# Mutating an antibody Fv against a P-II family nitrogen regulator from Neptuniibacter

Target: MALKKVSAIVDEMRLNFIEDALIQSGVRGYTIHEVRGRGLYNDAYQQRELVNHTQVDVYTSEEQAEKIAELIMDTASQSGDSEGLVAILPVDGLYWMYDRKKATEDDFTFNEWGDDA

Starting Fv, numbered sequentially along each chain: VH: DVQLQESGPSLVKPSQTLSLTCSVTGDPLSVKGVSWIRKFPGNRLEYMGYVLDSGNTNYNPSLKSRISITRDTSKNQYYLDLNSVTTEDTATYYCANELFDYWGQGTLVTVSA VL: DIVLTQSPATLSVTPGNSVSLSCRASQSVKKVLHWYQQKSHESPRLLIKYASSLVSGIPSRFRGRGRGTRFRLSINSVETEDFGMYFCQQIYDYNFTFGGGTKLEIK

Folding the sequences together gives this model.
């Protein structure tokens, strides 16, 4: 019974589609915040300024974490030019604020999208 | 209940700028951006571009030199300007929200001398 | 640009029969493809998101499937209200291209 945090850094221009895809798959809880960060570039000069990105965090079960990460990557993609990352982090314990109960894997829903052709 | 409605001229002369307005009513706070799409005679749909409420834009590369999409959040209105039109720009123009689940009724614009 | 090719261009069907419409992408769009219905004098209506997710309020006789470059929209037991144009659209790339459409008409 392991819980995970899926943490994604994505382009703001894709955020609404990512949220919609998560909701359509039954993920009801996620958090969004603006972040600044820096990537490495493959030219003679490194970019030294922080760049604004959007971070999306989803708490979920171990079983669903990889599927949610894949959903985010697929929804954030654009013809192979996508920037960003998705990390899956362990969560030692998670509690709901209102009832102070410890979360279990049954608290999390993910419905993979239908059949393939 | 979200409603989008296109407005503007139905006839534009070649070389002029086509200017359309998309007005959002009902629940305008639930709309986070607007896309413009057009349907040519012969039923071909073309995505033109969008603007998010943040002001960020994305344009179809084939239109990028001629298109501008802007918004006025205080009026819940979004604007399409297409410069230097030709008869090939004759189409029904739609606005839709950022997720494409709400569309306006469309407005036919004819480009003719 | 990602080109979406829909086939057939026209599909004639007797109400009560089932049909399947094809959309083929020039490169993989994963599952990031939507299906629309457009009846005469109406705006497009979103039917299916992300290849297979049925939009709330759309009848369950509509079903989408596929991933990568090959997608299908099925309508089980076509009803008279289903006749019209059907379009696929990819959201995978920033240039959200549409297919050329399939006209579903009464046989």
């Amino acid at each position: 019974m392991a819980l995970k945090k899926v943490s994604a850094i994505v382009d703001e221009m894709r955020l609404n589609f990512i949220e919609d895809a998560l909701i359509q798959s039954g993920v009801r809880g996620y958090t969004i915040h603006e972040v600044r960060g820096r990537g490495l570039y493959n030219d003679a000069y490194q970019q030294r300024e922080l760049v604004n990105h959007t971070q999306v965090d989803v708490y979920t079960s171990e079983e669903q974490a990889e599927k949610i990460a894949e959903l985010i990557m697929d929804t954030a993609s654009q013809s192979g030019d996508s920037e960003g990352l998705v990390a899956i982090l362990p969560v030692d314990g998670l509690y709901w604020m209102y009832d102070r109960k410890k979360a279990t894997e049954d608290d999390f829903t993910f419905n993979e999208w239908g059949d393939d052709a | 209940d979200v409603q989008l409605q296109e407005s503007g001229p139905s006839l534009v002369k070649p070389s002029q700028t086509l200017s359309l307005t998309c007005s959002v009513t009902g629940d305008p706070l639930s709309v986070k951006g607007v896309s413009w799409i057009r349907k040519f005679p012969g039923n071909r749909l073309e995505y033109m571009g969008y603007v998010l409420d943040s002001g960020n834009t994305n344009y179809n590369p084939s239109l990028k030199s001629r298109i501008s999409i802007t918004r006025d959040t205080s009026k819940n209105q979004y604007y399409l300007d297409l410069n230097s039109v030709t008869t090939e720009d004759t189409a029904t123009y739609y606005c839709a929200n950022e997720l494409f689940d709400y569309w306006g009724q469309g407005t036919l614009v004819t480009v003719s001398a | 640009d990602i080109v979406l090719t829909q086939s057939p261009a026209t599909l004639s069907v007797t109400p009560g029969n089932s049909v399947s419409l094809s959309c083929r992408a020039s490169q993989s769009v994963k599952k990031v493809l939507h299906w629309y219905q457009q009846k005469s004098h109406e705006s497009p209506r979103l039917l299916i998101k992300y290849a297979s997710s049925l939009v709330s309020g759309i009848p369950s006789r509509f079903r989408g499937r596929g991933r990568g470059t090959r997608f299908r929209l099925s309508i089980n037991s076509v009803e008279t209200e289903d006749f019209g144009m059907y379009f696929c659209q990819q959201i995978y790339d920033y240039n959200f291209t549409f297919g050329g459409g399939t006209k579903l008409e009464i046989k």

None of these antibodies was made or assayed; all structures and effects on binding are computed predictions.

## Heavy-chain K32N + light-chain I91L

Heavy-chain K32N + light-chain I91L decreased predicted affinity, so the starting Fv remained the template, the best design so far. Heavy-chain position 32 only grazed target N16 either way, and light-chain L91 kept isoleucine's backbone hydrogen bond to target R14 and packing on F17. Nearby, heavy-chain F100 left target F17 and heavy-chain Y50 lost its bond to the target M13 backbone. Neither mutation could be singled out.

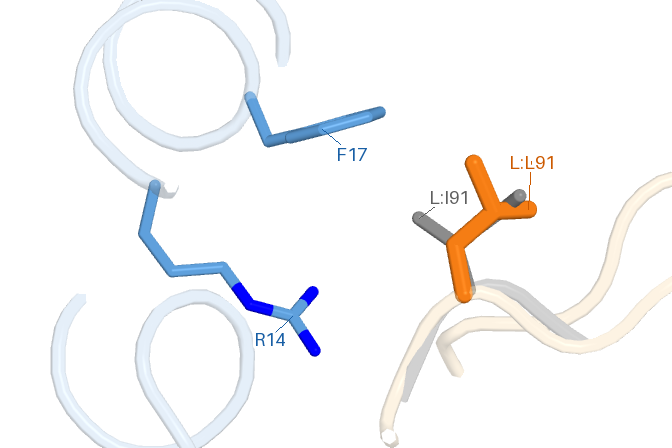
Light-chain I91L beside target R14 and F17, with the old side chain gray, the new one orange and target residues blue. Each close-up shows one of several predicted models, with close polar atoms joined by dashes; a bond that most other predictions lack is treated as absent in the text.

## Light-chain V32L

Light-chain V32L left predicted affinity about level and was not kept. In CDR-L1, valine had scarcely reached target D74 and T75, whereas the longer leucine packed against T75. Losses elsewhere, including light-chain K30's contact with target D74, may have offset that gain.

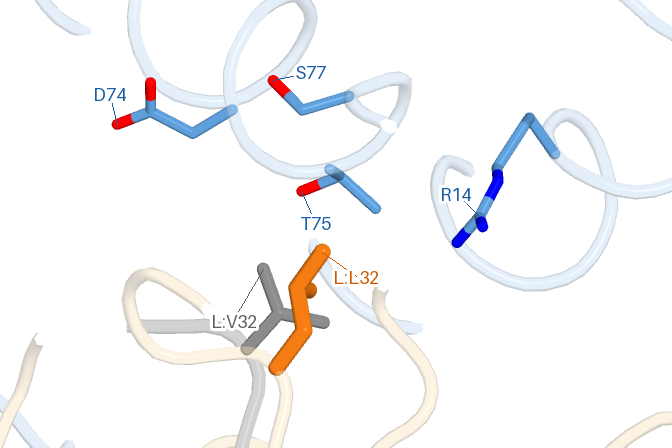
Light-chain V32L with target R14, D74, T75 and S77.

## Light-chain K49T

Light-chain K49T was predicted to be severely damaging and was discarded. This framework lysine had lain against target D20 and Q24, forming a salt bridge with D20. The mutant could not be placed reliably on the target, plausibly because threonine has neither the reach nor the charge to pair with that aspartate.

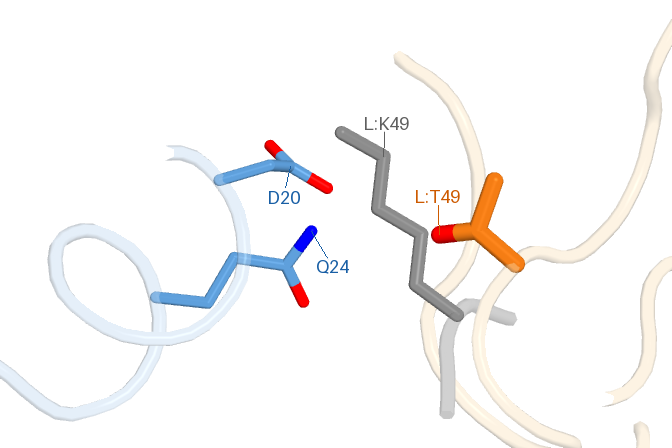
Light-chain K49T with target D20 and Q24.

## Heavy-chain L99Y + light-chain S52N

Heavy-chain L99Y + light-chain S52N gave a far poorer predicted binder, with no dependable binding mode, and both were dropped. Heavy-chain L99 in CDR-H3 had rested on helical target residues N16, F17 and D20, while light-chain S52 had hydrogen-bonded to the target G114 backbone. Either larger replacement might have disturbed the fit.

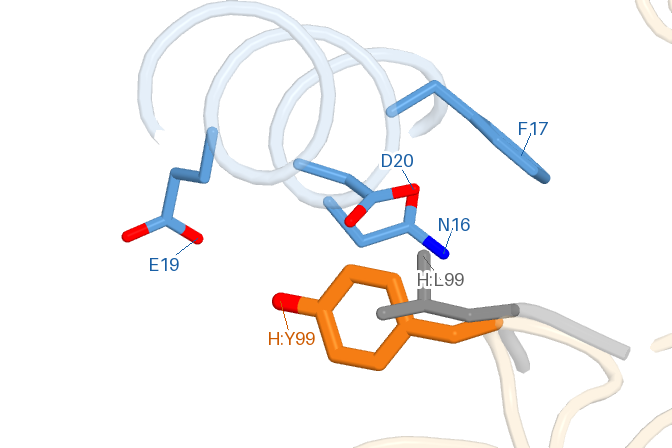
Heavy-chain L99Y with target N16, F17, E19 and D20.

## Heavy-chain N56D + T57I

Heavy-chain N56D + T57I was predicted to be tolerated, without displacing the template. In CDR-H2, D56 still packed on target M13 but traded a hydrogen bond to target E12 for a like-charge encounter, and heavy-chain S54 also lost its bond to E12. Position 57 stayed peripheral. The contacts did not explain why this cost so little.

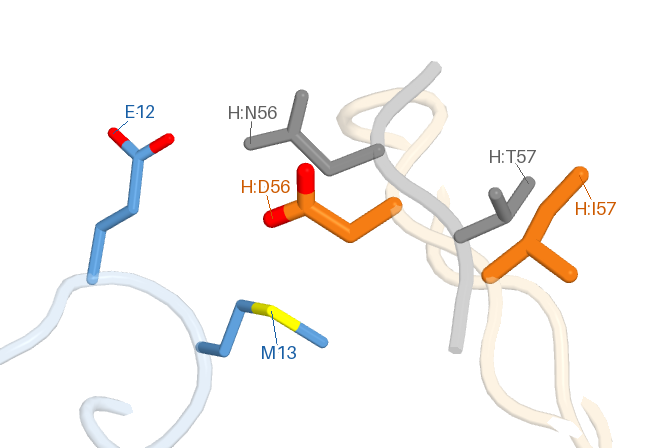
Heavy-chain N56D + T57I with target E12 and M13.

## Light-chain I91V

With light-chain I91V, predicted affinity hardly moved, and isoleucine stayed. Valine preserved both the backbone hydrogen bond to target R14 and the packing on F17, suggesting that this CDR-L3 position could spare a methyl group.

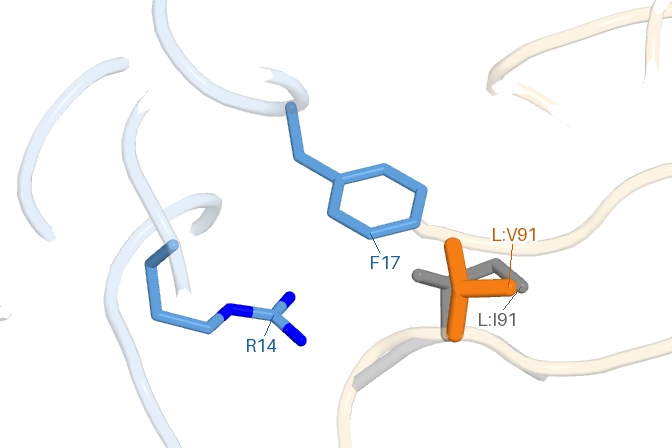
Light-chain I91V with target R14 and F17.

## Heavy-chain N56K + light-chain S53I

Heavy-chain N56K + light-chain S53I increased predicted affinity and became the template. Heavy-chain K56 kept the packing on target M13 and replaced asparagine's hydrogen bond to E12 with a salt bridge to target D11. In CDR-L2, I53 packed against target Q24 and W113, which serine had only brushed. Charge pairing and added nonpolar contact were both plausible contributors, but neither mutation was tried alone.

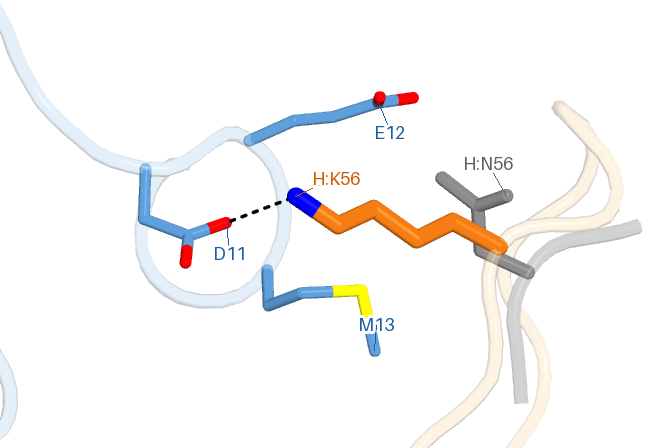
Heavy-chain N56K with target D11, E12 and M13.

## Heavy-chain L99W + light-chain Y50V + F96I

Heavy-chain L99W + light-chain Y50V + F96I underperformed badly in silico and was abandoned. All three original residues had contacted target F17, and light-chain Y50 had also hydrogen-bonded to target D20 and packed on D20, A21 and W113. No credible complex emerged. Adding bulk on one side while removing aromatic rings on the other probably spoiled the fit around this helix.

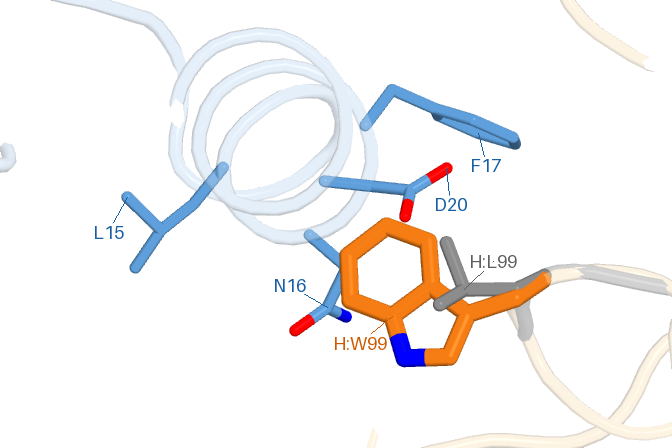
Heavy-chain L99W, overlaid on the template's pose, with target L15, N16, F17 and D20.

## Light-chain I53T + F96N

Light-chain I53T + F96N made no appreciable difference to predicted affinity, so the template stood. T53 held on to target Q24 but not W113, and N96 gave up phenylalanine's packing on target F17. Those two contacts appeared dispensable, perhaps because other antibody residues covered the same rings.

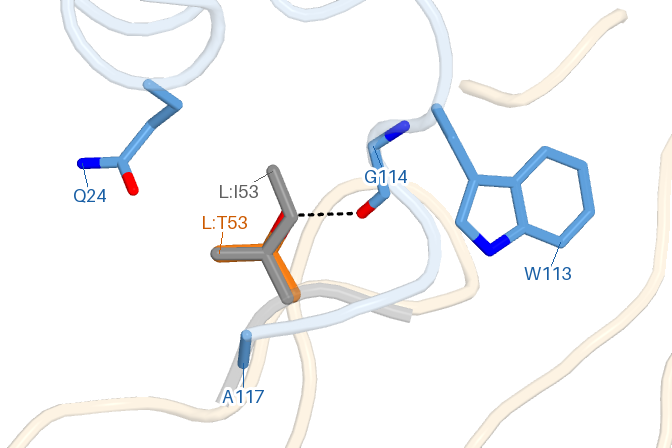
Light-chain I53T with target Q24, W113, G114 and A117.

## Heavy-chain L99Q + F100V

Predicted affinity fell steeply with heavy-chain L99Q + F100V, and neither was retained. Q99 still touched target N16 and F17 and added a hydrogen bond to the N16 backbone, but lost D20. V100 no longer reached target F17. One new polar bond apparently could not replace the hydrophobic cover that leucine and phenylalanine had provided together.

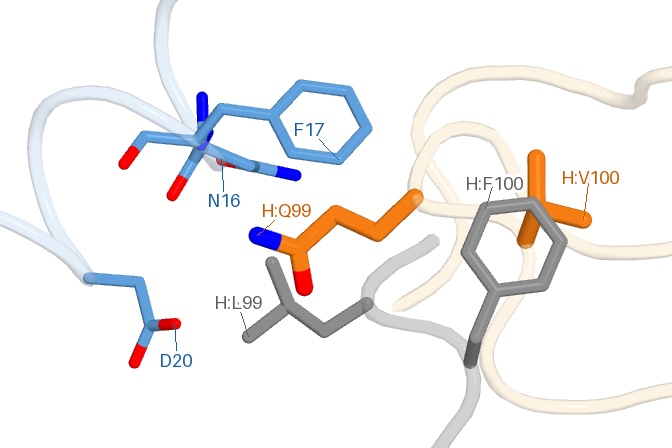
Heavy-chain L99Q + F100V with target N16, F17 and D20.

## Light-chain Y94D

Light-chain Y94D outperformed the template in silico and replaced it. The CDR-L3 tyrosine had hydrogen-bonded to target D11 and lain against R14. Aspartate instead formed a salt bridge with R14 and a hydrogen bond to target S77. A compact polar group seemed to suit this spot, between the arginine and a polar loop, better than a large ring.

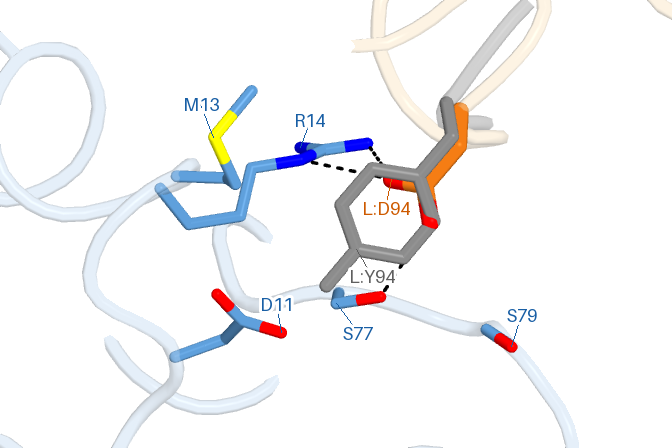
Light-chain Y94D with target D11, M13, R14, S77 and S79.

## Light-chain V32H

Light-chain V32H was expected neither to help nor to hurt, and was set aside. Histidine kept valine's contact with target D74 and added packing and a hydrogen bond to T75. Meanwhile light-chain Y50 and D94 lost hydrogen bonds to the target F17 backbone and S77, respectively, so the gains may simply have been cancelled.

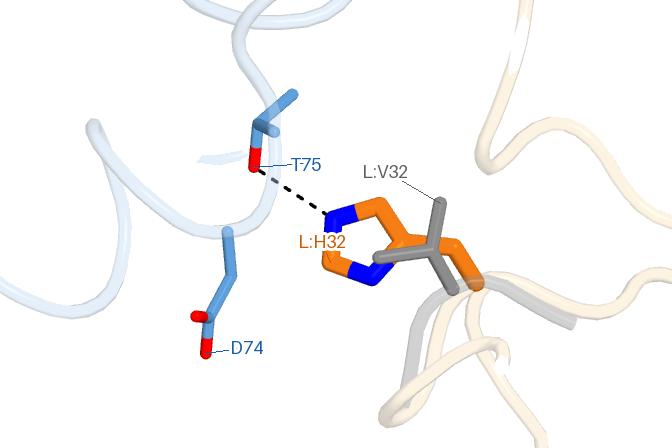
Light-chain V32H with target D74 and T75.

## Heavy-chain Y50F + light-chain V32L + Y92N

Heavy-chain Y50F + light-chain V32L + Y92N was a better predicted binder, and all three were carried forward. Heavy-chain F50 packed on target M13 as tyrosine had, and light-chain L32 contacted target T75 instead of D74. Light-chain N92 kept the backbone bond to target R14 but relinquished D74 and Q78, while light-chain K30 gained hydrogen bonds to the target D74 and S77 backbones. Removing the ring at 92 may have made room for that lysine. V32L alone had been neutral on an earlier template, but the credit here could not be divided.

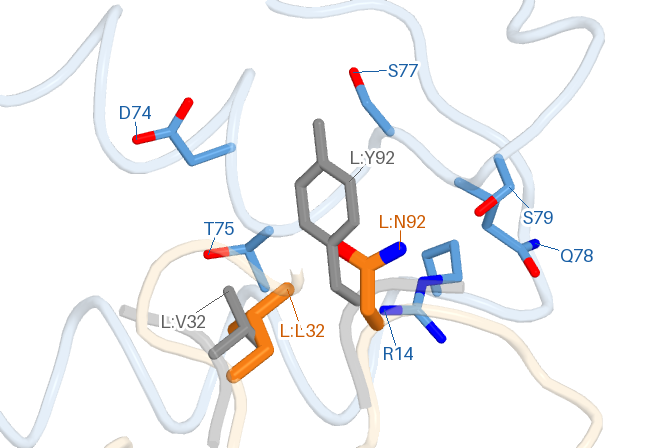
Light-chain Y92N + V32L with target R14, D74, T75, S77, Q78 and S79.

## Heavy-chain S54D + N58L

Heavy-chain S54D + N58L performed much like the template in silico and was not adopted. D54 exchanged serine's hydrogen bond to target E12 for an unfavorable charge pairing, while position 58 remained at the fringe of target M13. As with heavy-chain N56D, the contacts left the lack of a penalty unexplained.

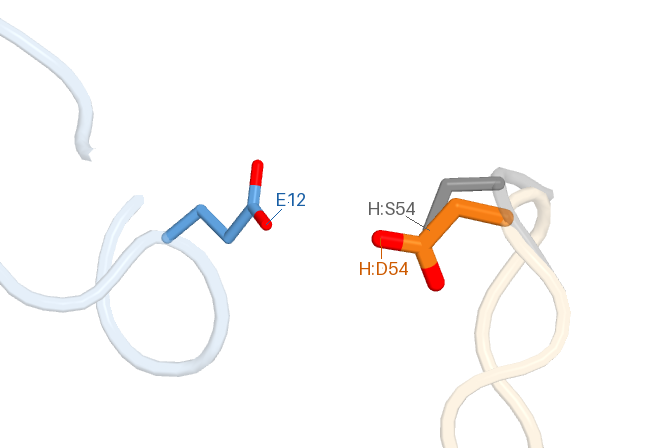
Heavy-chain S54D with target E12.

## Light-chain D94S

Light-chain D94S was predicted to be tolerated but brought no advantage, so aspartate remained. Serine replaced the salt bridge to target R14 with a hydrogen bond and kept the hydrogen bonds to target Q78. This suggested that the earlier gain from Y94D owed more to small size and polarity than to charge.

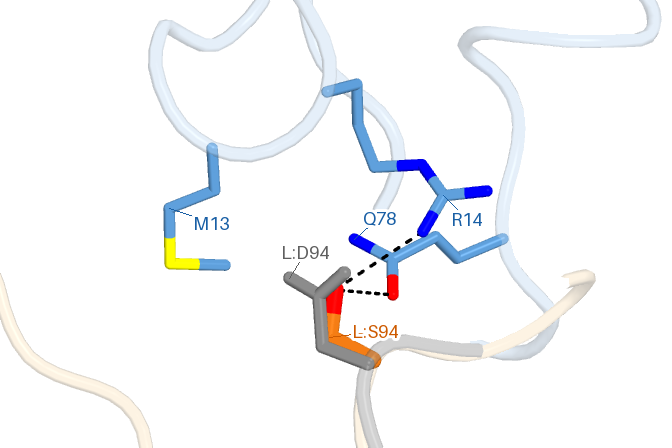
Light-chain D94S with target M13, R14 and Q78.

## Heavy-chain L52M + light-chain K30N

Heavy-chain L52M + light-chain K30N was expected to hurt binding and was rejected. Heavy-chain M52 packed on target E12 and M13 as leucine had. Light-chain N30, however, fell short of the target D74 and S77 backbones that lysine had bonded, and light-chain D93 lost its hold on target S79. The shortened side chain at 30 was the likelier cause, though it was not tried separately.

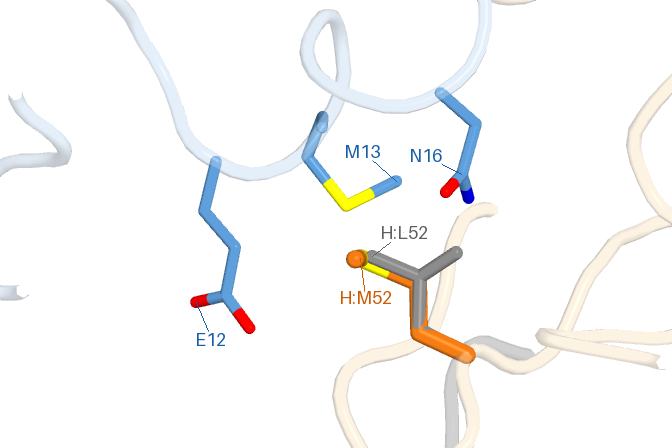
Heavy-chain L52M with target E12, M13 and N16.

## Heavy-chain Y50F + N56K with light-chain V32L + S53I + Y92N + Y94D

The best design combined these mutations and was a far better predicted binder than the starting Fv, with a confidently modelled interface.

Final Fv: VH: DVQLQESGPSLVKPSQTLSLTCSVTGDPLSVKGVSWIRKFPGNRLEYMGFVLDSGKTNYNPSLKSRISITRDTSKNQYYLDLNSVTTEDTATYYCANELFDYWGQGTLVTVSA VL: DIVLTQSPATLSVTPGNSVSLSCRASQSVKKLLHWYQQKSHESPRLLIKYASILVSGIPSRFRGRGRGTRFRLSINSVETEDFGMYFCQQINDDNFTFGGGTKLEIK

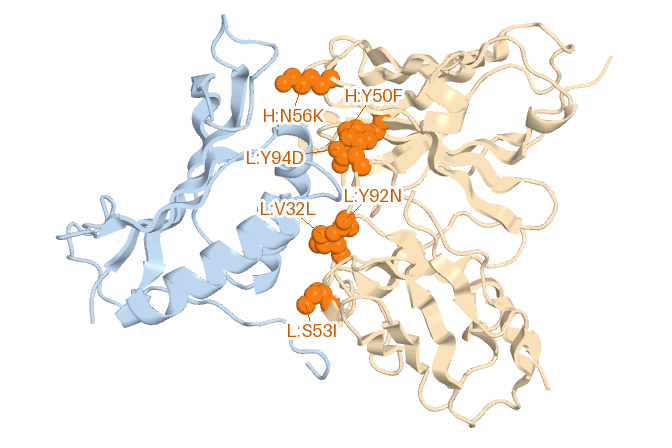
The final complex, with the target pale blue, the Fv pale orange and side chains that differ from the start as orange spheres.

## What the predictions favored against this target

At the center, the predictions favored hydrophobic cover for target F17 from heavy-chain L99 and F100, supported by isoleucine or valine at light-chain 91. Target D20 called for a long cation at light-chain 49, with light-chain Y50 hydrogen-bonding alongside. The K49T substitution was a change to avoid, as was reworking heavy-chain L99: every mutant there lost much predicted affinity, although each carried other mutations.

Along the target's D74 to S79 stretch, the predictions favored a small polar residue at light-chain 94 to engage R14 and Q78, and probably a long lysine at light-chain 30 to reach the backbone. Light-chain N92 and L32 belonged to an improved combination, but extra contact at 32 alone gave no predicted benefit.

Around target E12 and M13, the best design used nonpolar heavy-chain F50 and L52, with heavy-chain K56 now salt-bridged to E12. Aspartates there were tolerated without gain. At the opposite edge, light-chain I53 covered target Q24 and W113, while light-chain K31 and R67 paired with target D115. Those edges looked forgiving, whereas the grip on target F17 and D20 was the feature to preserve.